Our starting design is a 94-residue minibinder that lies against a helix of its target, a GIY-YIG domain-containing protein. Every structure and outcome here is computed, and nothing has been measured.

The target: MNDRRKELIEQYKQMKPDMGIFRVRLKDGVKCFLETSQNLKGKMNSVRFQLEMGSHPNKELQRDWKEYGPDRFEFEVLELLPYSKDESKIDYSEELEILRHIWEEKLTAEQFEFYRMKI

The starting binder: MSEEEEELAEEPGVDEEEVEKLADKALKLMPPSSSKTIQRYLAKKFARVYLKSGSIEGVERRLERYKRKKEQGRRISNLMIRALGQFIEALRKR

Modelled complex:
Amino acid sequence: MNDRRKELIEQYKQMKPDMGIFRVRLKDGVKCFLETSQNLKGKMNSVRFQLEMGSHPNKELQRDWKEYGPDRFEFEVLELLPYSKDESKIDYSEELEILRHIWEEKLTAEQFEFYRMKI
Amino acid sequence: MSEEEEELAEEPGVDEEEVEKLADKALKLMPPSSSKTIQRYLAKKFARVYLKSGSIEGVERRLERYKRKKEQGRRISNLMIRALGQFIEALRKR
Repeated sequence: MNDRRKELIEQYKQMKPDMGIFRVRLKDGVKCFLETSQNLKGKMNSVRFQLEMGSHPNKELQRDWKEYGPDRFEFEVLELLPYSKDESKIDYSEELEILRHIWEEKLTAEQFEFYRMKI
Repeated sequence: MSEEEEELAEEPGVDEEEVEKLADKALKLMPPSSSKTIQRYLAKKFARVYLKSGSIEGVERRLERYKRKKEQGRRISNLMIRALGQFIEALRKR
């Protein structure tokens, strides 16, 4: 049992979490929040937890979350960023920054607005 | 907005159909990327530079300008510089 558990843990450590960009959107509005991460599932969970606890740093998003309630918001993965075949590449911050830019341009053209970090 | 974003701002006065055709041709000749979305986005931006300047030399001058700005401490990504170099090589092959 202990040897099998260690084997499963080692396999899990070799997994690469999905990375990319996701959106938190007010369902019947034009406002959305974009975020990138090299661990999408973890980041989406963290953002949801912060909003539920009232502690998310985006004050405009946090205010609307409290006012309208969680049911008025949708979390959506917009695009996955594939890992490079070069296994030595571990930092994707430049790629994720450009990907955020692409989606900001696309969503602006579709008349969406963004919850902005202010003050 | 970063200086990269400002320099990649849309350049009016070019035919978008020709931009897409050139970008598609260049993409076929460029090395594979981890993201085809990012690679295509950049190829279109670089195609606009080529079509506006009318020459490979115009695109090469843009690459050299980015390298100088990065040496001066400006925030210019290594991804951008590498992709532009790959685009130039693709233009030379077609």

The binder's third helix places Thr37, Ile38 and Tyr41 along a surface that includes target Ile98 and Ile102. From its fifth helix, Asn78 and Leu79 make backbone hydrogen bonds to target Glu94. Binder Arg75 forms a salt bridge with target Glu97, and Glu5, on the first helix, reaches target His101. Each variant is compared with the parent, the best design so far.

## I38A and L79Y

We begin with I38A and L79Y. Both original residues rest on target Glu95 and Ile98, and Leu79 also holds Glu94. The variant looks like a far worse binder in the prediction, with no reliable pose. Alanine may leave a gap, or tyrosine may crowd the site; we cannot separate them.

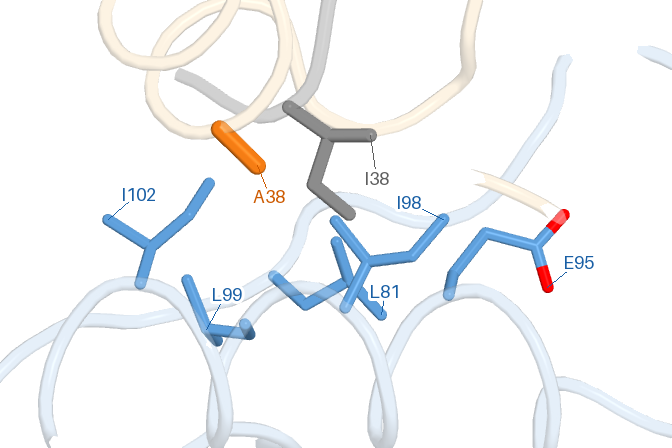
I38A near target Glu95, Ile98 and Leu99, with the old side chain gray, the new one orange and the target's residues blue. Dashes in these pictures mark polar contacts in a single prediction; only those that persist from model to model count as bonds in the text.

## I38N

Now Ile38, lying against target Glu95 and Ile98, changes alone. With I38N, predicted association deteriorates sharply, and no convincing complex emerges. Asparagine is similar in size but polar, so this spot probably needs a hydrophobic side chain.

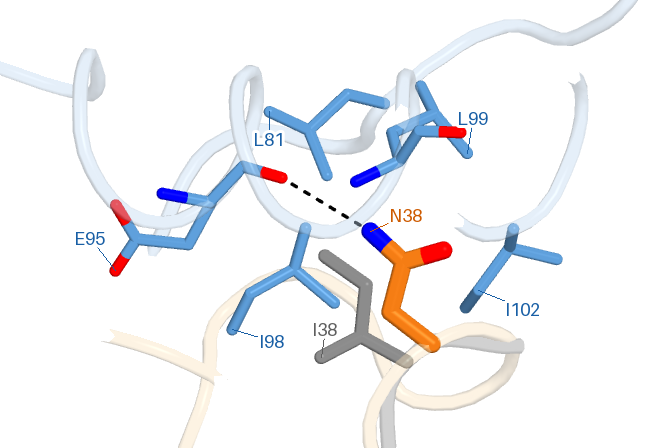
I38N beside target Glu95, Ile98 and Leu99.

## T37K and L79N

Binder Thr37 hydrogen-bonds to target Glu79 and touches Ile102, while Leu79 sits on target Glu94, Glu95 and Ile98. With T37K and L79N, the binder ends up binding far worse in the model, without a dependable pose. Lysine may be too long despite the nearby acid, or asparagine too polar.

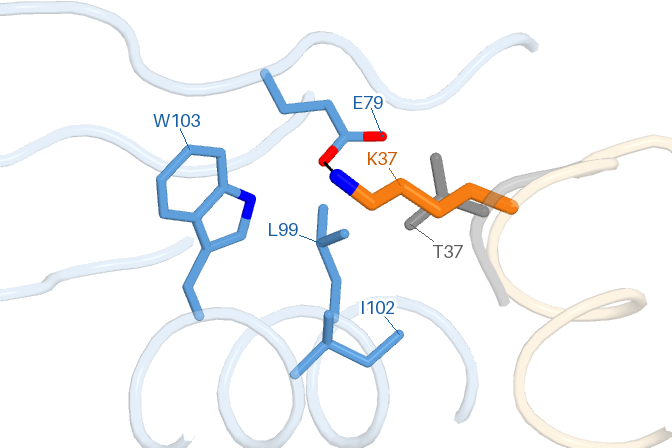
T37K with target Glu79, Ile102 and Trp103.

## E5P and K45F

Next come E5P and K45F. Binder Glu5 hydrogen-bonds to target His101 but sits near the like-charged Glu97; Lys45 only grazes target Glu105. The modelled variant is seemingly no different as a binder, so the parent stays.

Pro5 touches target Glu97, Phe45 finds no lasting partner, and binder Asn78 and Arg82 gain polar contacts with target Glu94. Gains and losses may cancel.

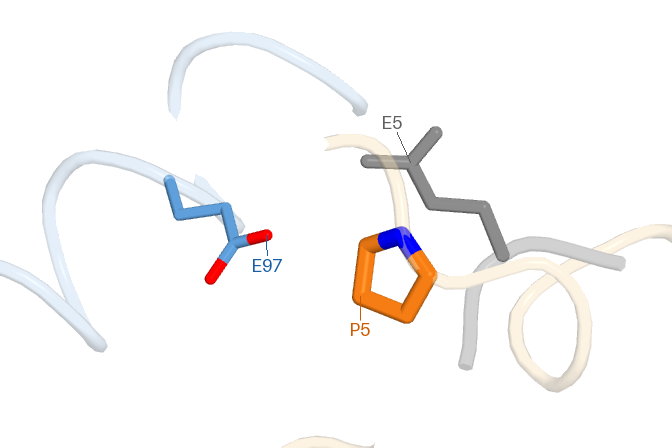
E5P near target Glu97, with the old binder laid onto the new pose.

## L42K

Binder Leu42 only brushes target Ile98. The swap L42K likely gives a much poorer binder, and no trustworthy pose is found. So light a contact hardly explains that. Perhaps a charge is unwelcome beside the hydrophobic patch, or the leucine supports the binder's own fold.

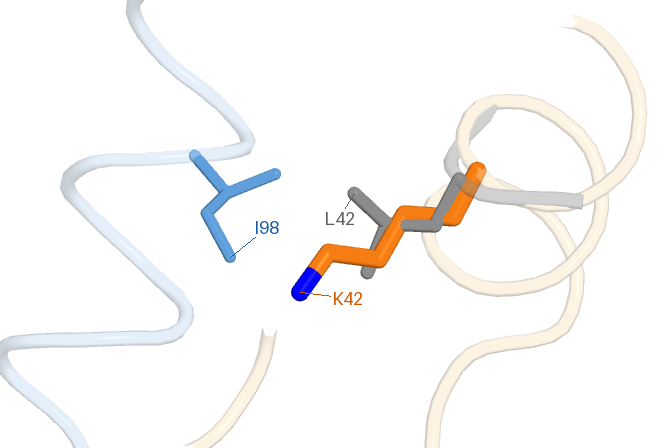
L42K next to target Ile98.

## L79Q

L79Q alone replaces the leucine that meets target Glu94, Glu95 and Ile98. This variant looks like a worse binder than the parent in the model. Gln79 retains only Glu95, and the backbone hydrogen bond to Glu94 disappears. Leucine's nonpolar branch probably seats this part of the binder, which would also fit the tyrosine and asparagine variants.

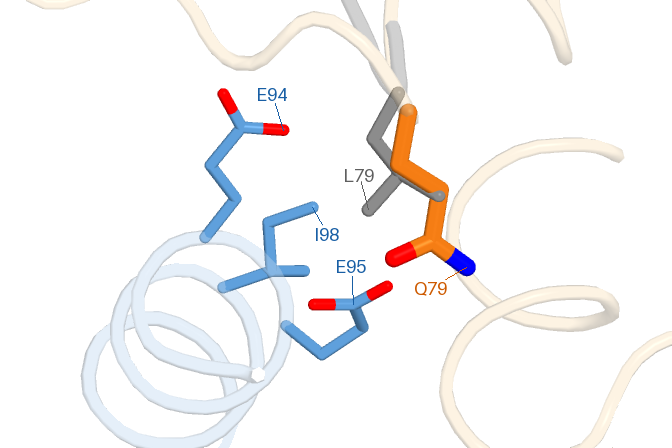
L79Q among target Glu94, Glu95 and Ile98.

## E4L

Binder Glu4, on the first helix, has no persistent target contact. With E4L, predicted association improves, and this becomes the parent.

Leu4 lies against target Glu97 and Ile98. Binder Leu8 now reaches target His101, while Ser2 and Ser77 hydrogen-bond to target Glu97 and Glu94 respectively, although Tyr41 leaves Ile98. Trading an acid for a hydrophobic group plausibly lets the first helix settle against this acidic surface.

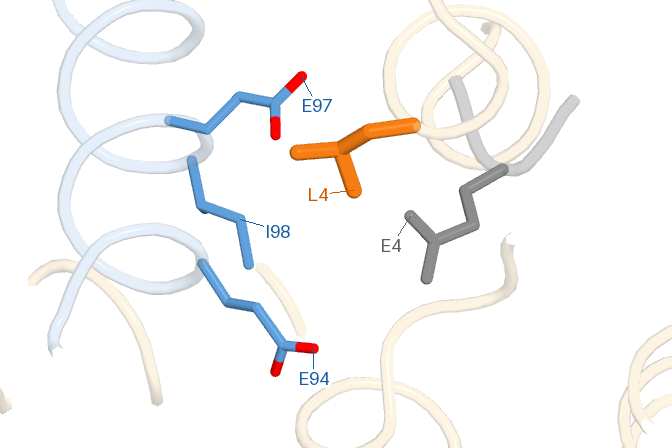
E4L near target Glu94, Glu97 and Ile98, with the old binder laid onto the new pose.

## S34P and Y41F

Binder Ser34 skims the target loop from Pro82 to Ser84. Tyr41, in this parent, hydrogen-bonds to target His101 and Glu105 and touches Ile102. With S34P and Y41F, the binder ends up with better predicted binding, and we carry both forward.

Pro34 still skims the loop. Phe41 gives up the hydrogen bonds and covers target Ile98, His101 and Ile102. A plain ring may suit this patch better, or proline may stiffen the binder's loop; neither swap is tested alone.

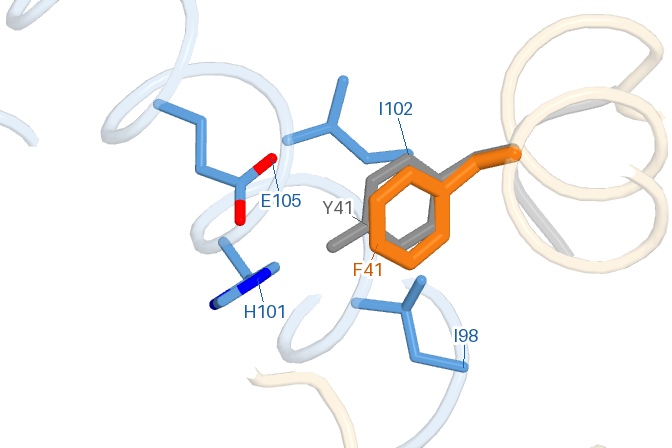
Y41F with target Ile98, His101, Ile102 and Glu105.

## E5Y and P34N

Binder Glu5 now sits near another acid, target Glu104, and Pro34 lightly meets the target loop. The variant with E5Y and P34N is seemingly no different in modelled binding, and the parent stays.

Tyr5 rests on target His101, while Asn34 hydrogen-bonds to the backbone of target Pro82 and touches Ser84. New contacts at these edges apparently need not bring a net gain.

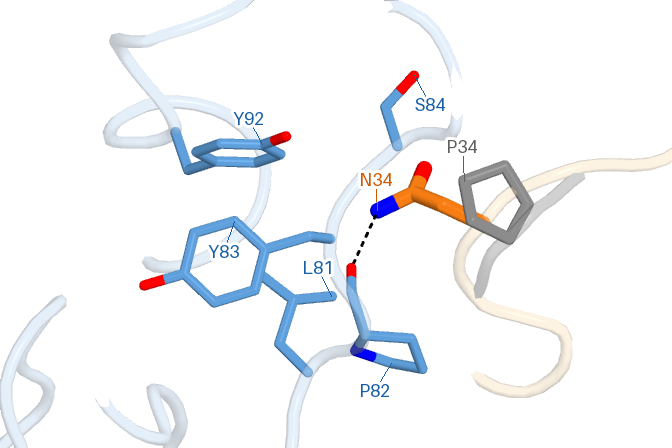
P34N beside target Pro82, Tyr83 and Ser84.

## A9L and I38V

Now we pair A9L with I38V. Binder Ala9 grazes target His101, and Ile38 lies on Glu95 and Ile98. The result is likely a much poorer binder.

Leu9 makes no stable contact. Val38 keeps target Ile98, now also met by binder Leu42, but loses Glu95. Valine may be too short, consistent with the earlier swaps here, though Leu9 could share the blame.

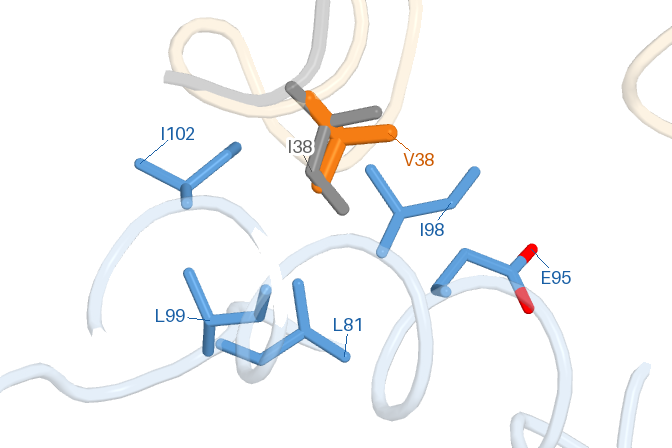
I38V near target Leu81, Glu95 and Ile98.

## L4A and L8V

Binder Leu4 touches target Glu97; Leu8 rests on target Ile98 and His101, with a backbone hydrogen bond to the histidine. The variant with L4A and L8V looks like a far worse binder in the prediction.

Neither smaller residue stays in contact, and binder Ser77 leaning on target Glu94 does not compensate. The first helix probably needs leucine's reach at one or both positions.

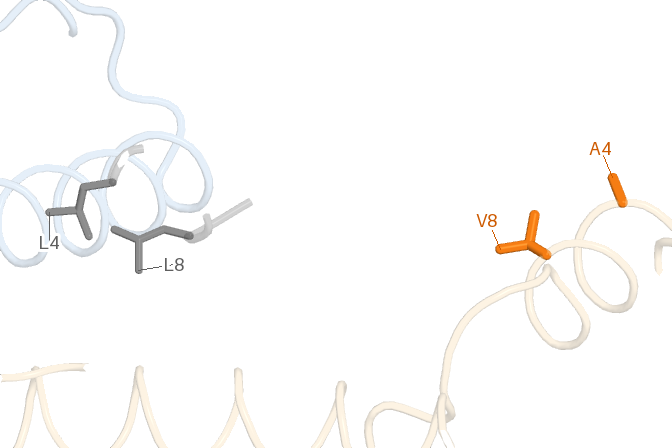
L4A and L8V, with the old binder laid onto the new pose and no target residue close enough to draw.

## L8N

L8N changes only the leucine on target Ile98 and His101. With this swap, predicted association deteriorates. Asn8 still touches His101 and hydrogen-bonds to it, but loses Ile98. A polar contact seems a poor substitute for that hydrophobic cover.

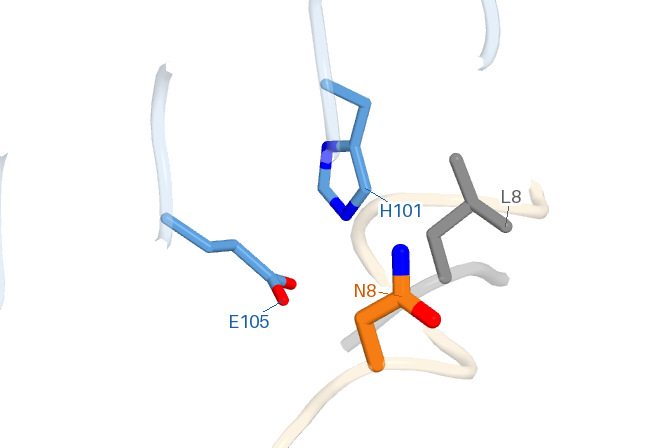
L8N with target His101 and Glu105, the old binder laid onto the new pose.

## F41H

Binder Phe41 spans target Ile98, His101 and Ile102. With F41H, the binder ends up binding far worse in the model. His41 keeps only Ile102, suggesting that a smaller, more polar ring cannot cover the patch as phenylalanine or tyrosine can.

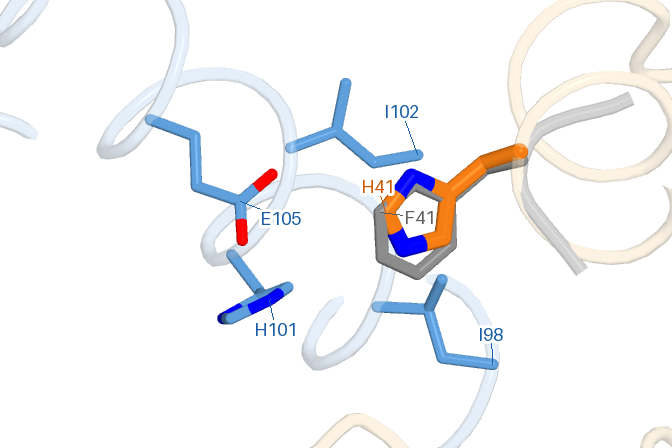
F41H facing target Ile98, His101 and Ile102.

## S77R

Ser77, in a binder loop, hydrogen-bonds to target Glu94. The modelled S77R variant is seemingly no stronger or weaker, so we keep the parent.

Arg77 touches target Glu94, and both it and binder Arg75 form salt bridges with target Glu97, while Leu8 slips off Ile98. Exposed salt bridges often add little, and the lost packing may offset them.

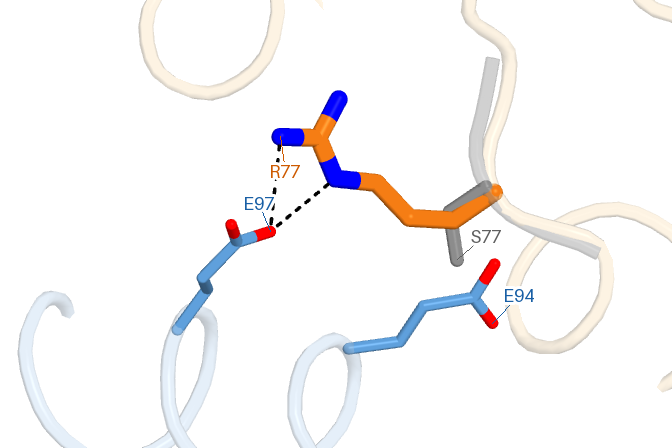
S77R near target Glu94 and Glu97.

## A9S and M80L

Binder Ala9 and Met80 only brush target His101 and Ile98 respectively. A9S with M80L is likely on par with the parent, which stays. Ser9 still brushes the histidine, and Leu80 has no consistent contact. These marginal side chains appear to tolerate modest changes.

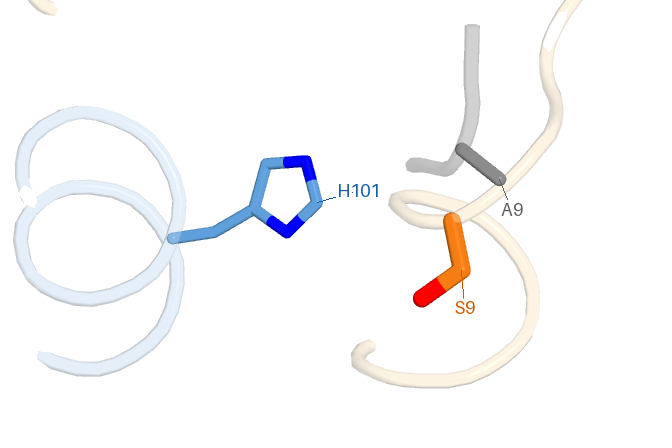
A9S beside target His101.

## F41A and S77A

F41A removes the ring on target Ile98, His101 and Ile102, and S77A removes the hydroxyl bonded to target Glu94. This looks like a far worse binder in the prediction.

Ala41 reaches only Ile102, and Ala77 holds nothing. Binder Ile38 picks up target Leu99, but Asn78 loses its backbone bond to Glu94. Given F41H and S77R, the missing ring is the likelier cause, though this pair cannot prove it.

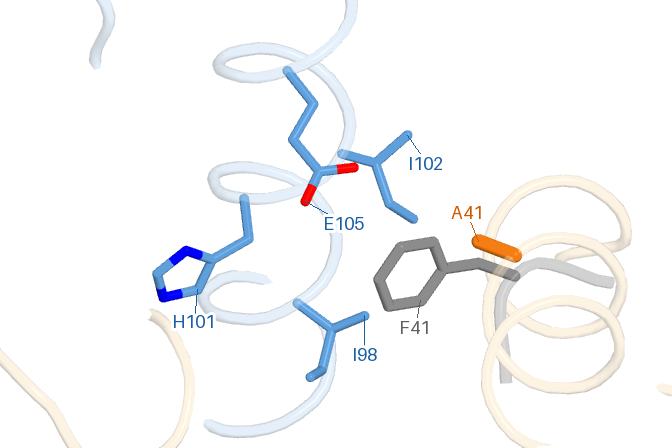
F41A with target Ile98, His101 and Ile102.

## K25E and S77F

Binder Lys25, on the second helix, has no regular target contact, while Ser77 bonds to target Glu94. With K25E and S77F, predicted association improves, and both swaps are kept.

Glu25 stays clear of the target, and Phe77 only grazes Glu94. Elsewhere, binder Leu42 settles on target Ile98, Leu79 packs against Glu94, and Met80 adds a backbone hydrogen bond to it. The new residues' own contacts do not explain the gain; a shift in seating might, but we cannot credit either swap alone.

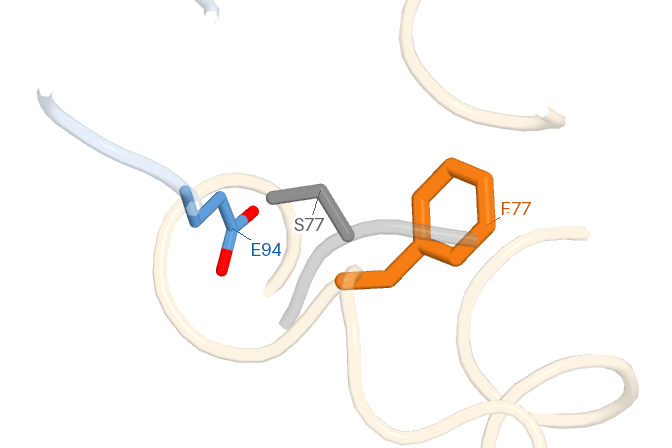
S77F next to target Glu94.

## What this target wants

That last variant is our best overall, carrying E4L, K25E, S34P, Y41F and S77F. It is predicted to bind far better than the start, with a confidently modelled interface.

The final binder: MSELEEELAEEPGVDEEEVEKLADEALKLMPPSPSKTIQRFLAKKFARVYLKSGSIEGVERRLERYKRKKEQGRRIFNLMIRALGQFIEALRKR

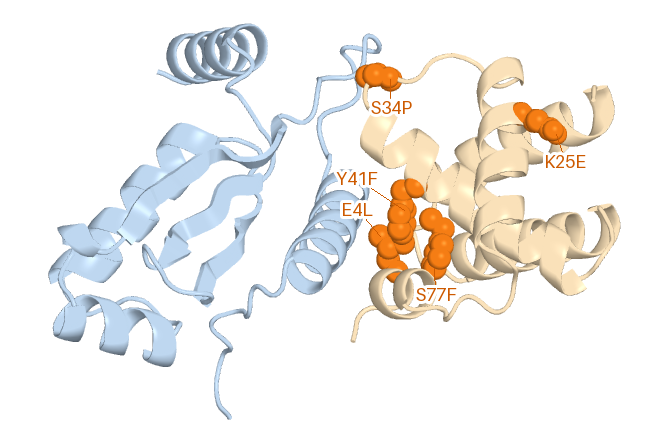
The whole final complex, with the target pale blue, the binder pale orange and side chains that differ from the start as orange spheres.

The predictions favor hydrophobic cover over target Ile98, His101 and Ile102. On the binder, that means isoleucine at 38, a large aromatic ring such as phenylalanine at 41, and leucines at 8, 42 and 79, with leucine preferred to glutamate at 4. Around this patch, the best model keeps Thr37 bonded to target Glu79 and the backbone of binder residues 78 to 80 bonded to target Glu94.

Binder positions 5, 34 and 77 appear more forgiving, but extra hydrogen bonds or salt bridges there bring no reliable predicted gain. Above all, the predictions argue against shrinking the central hydrophobic side chains or making them polar or charged, even with so many target acids nearby.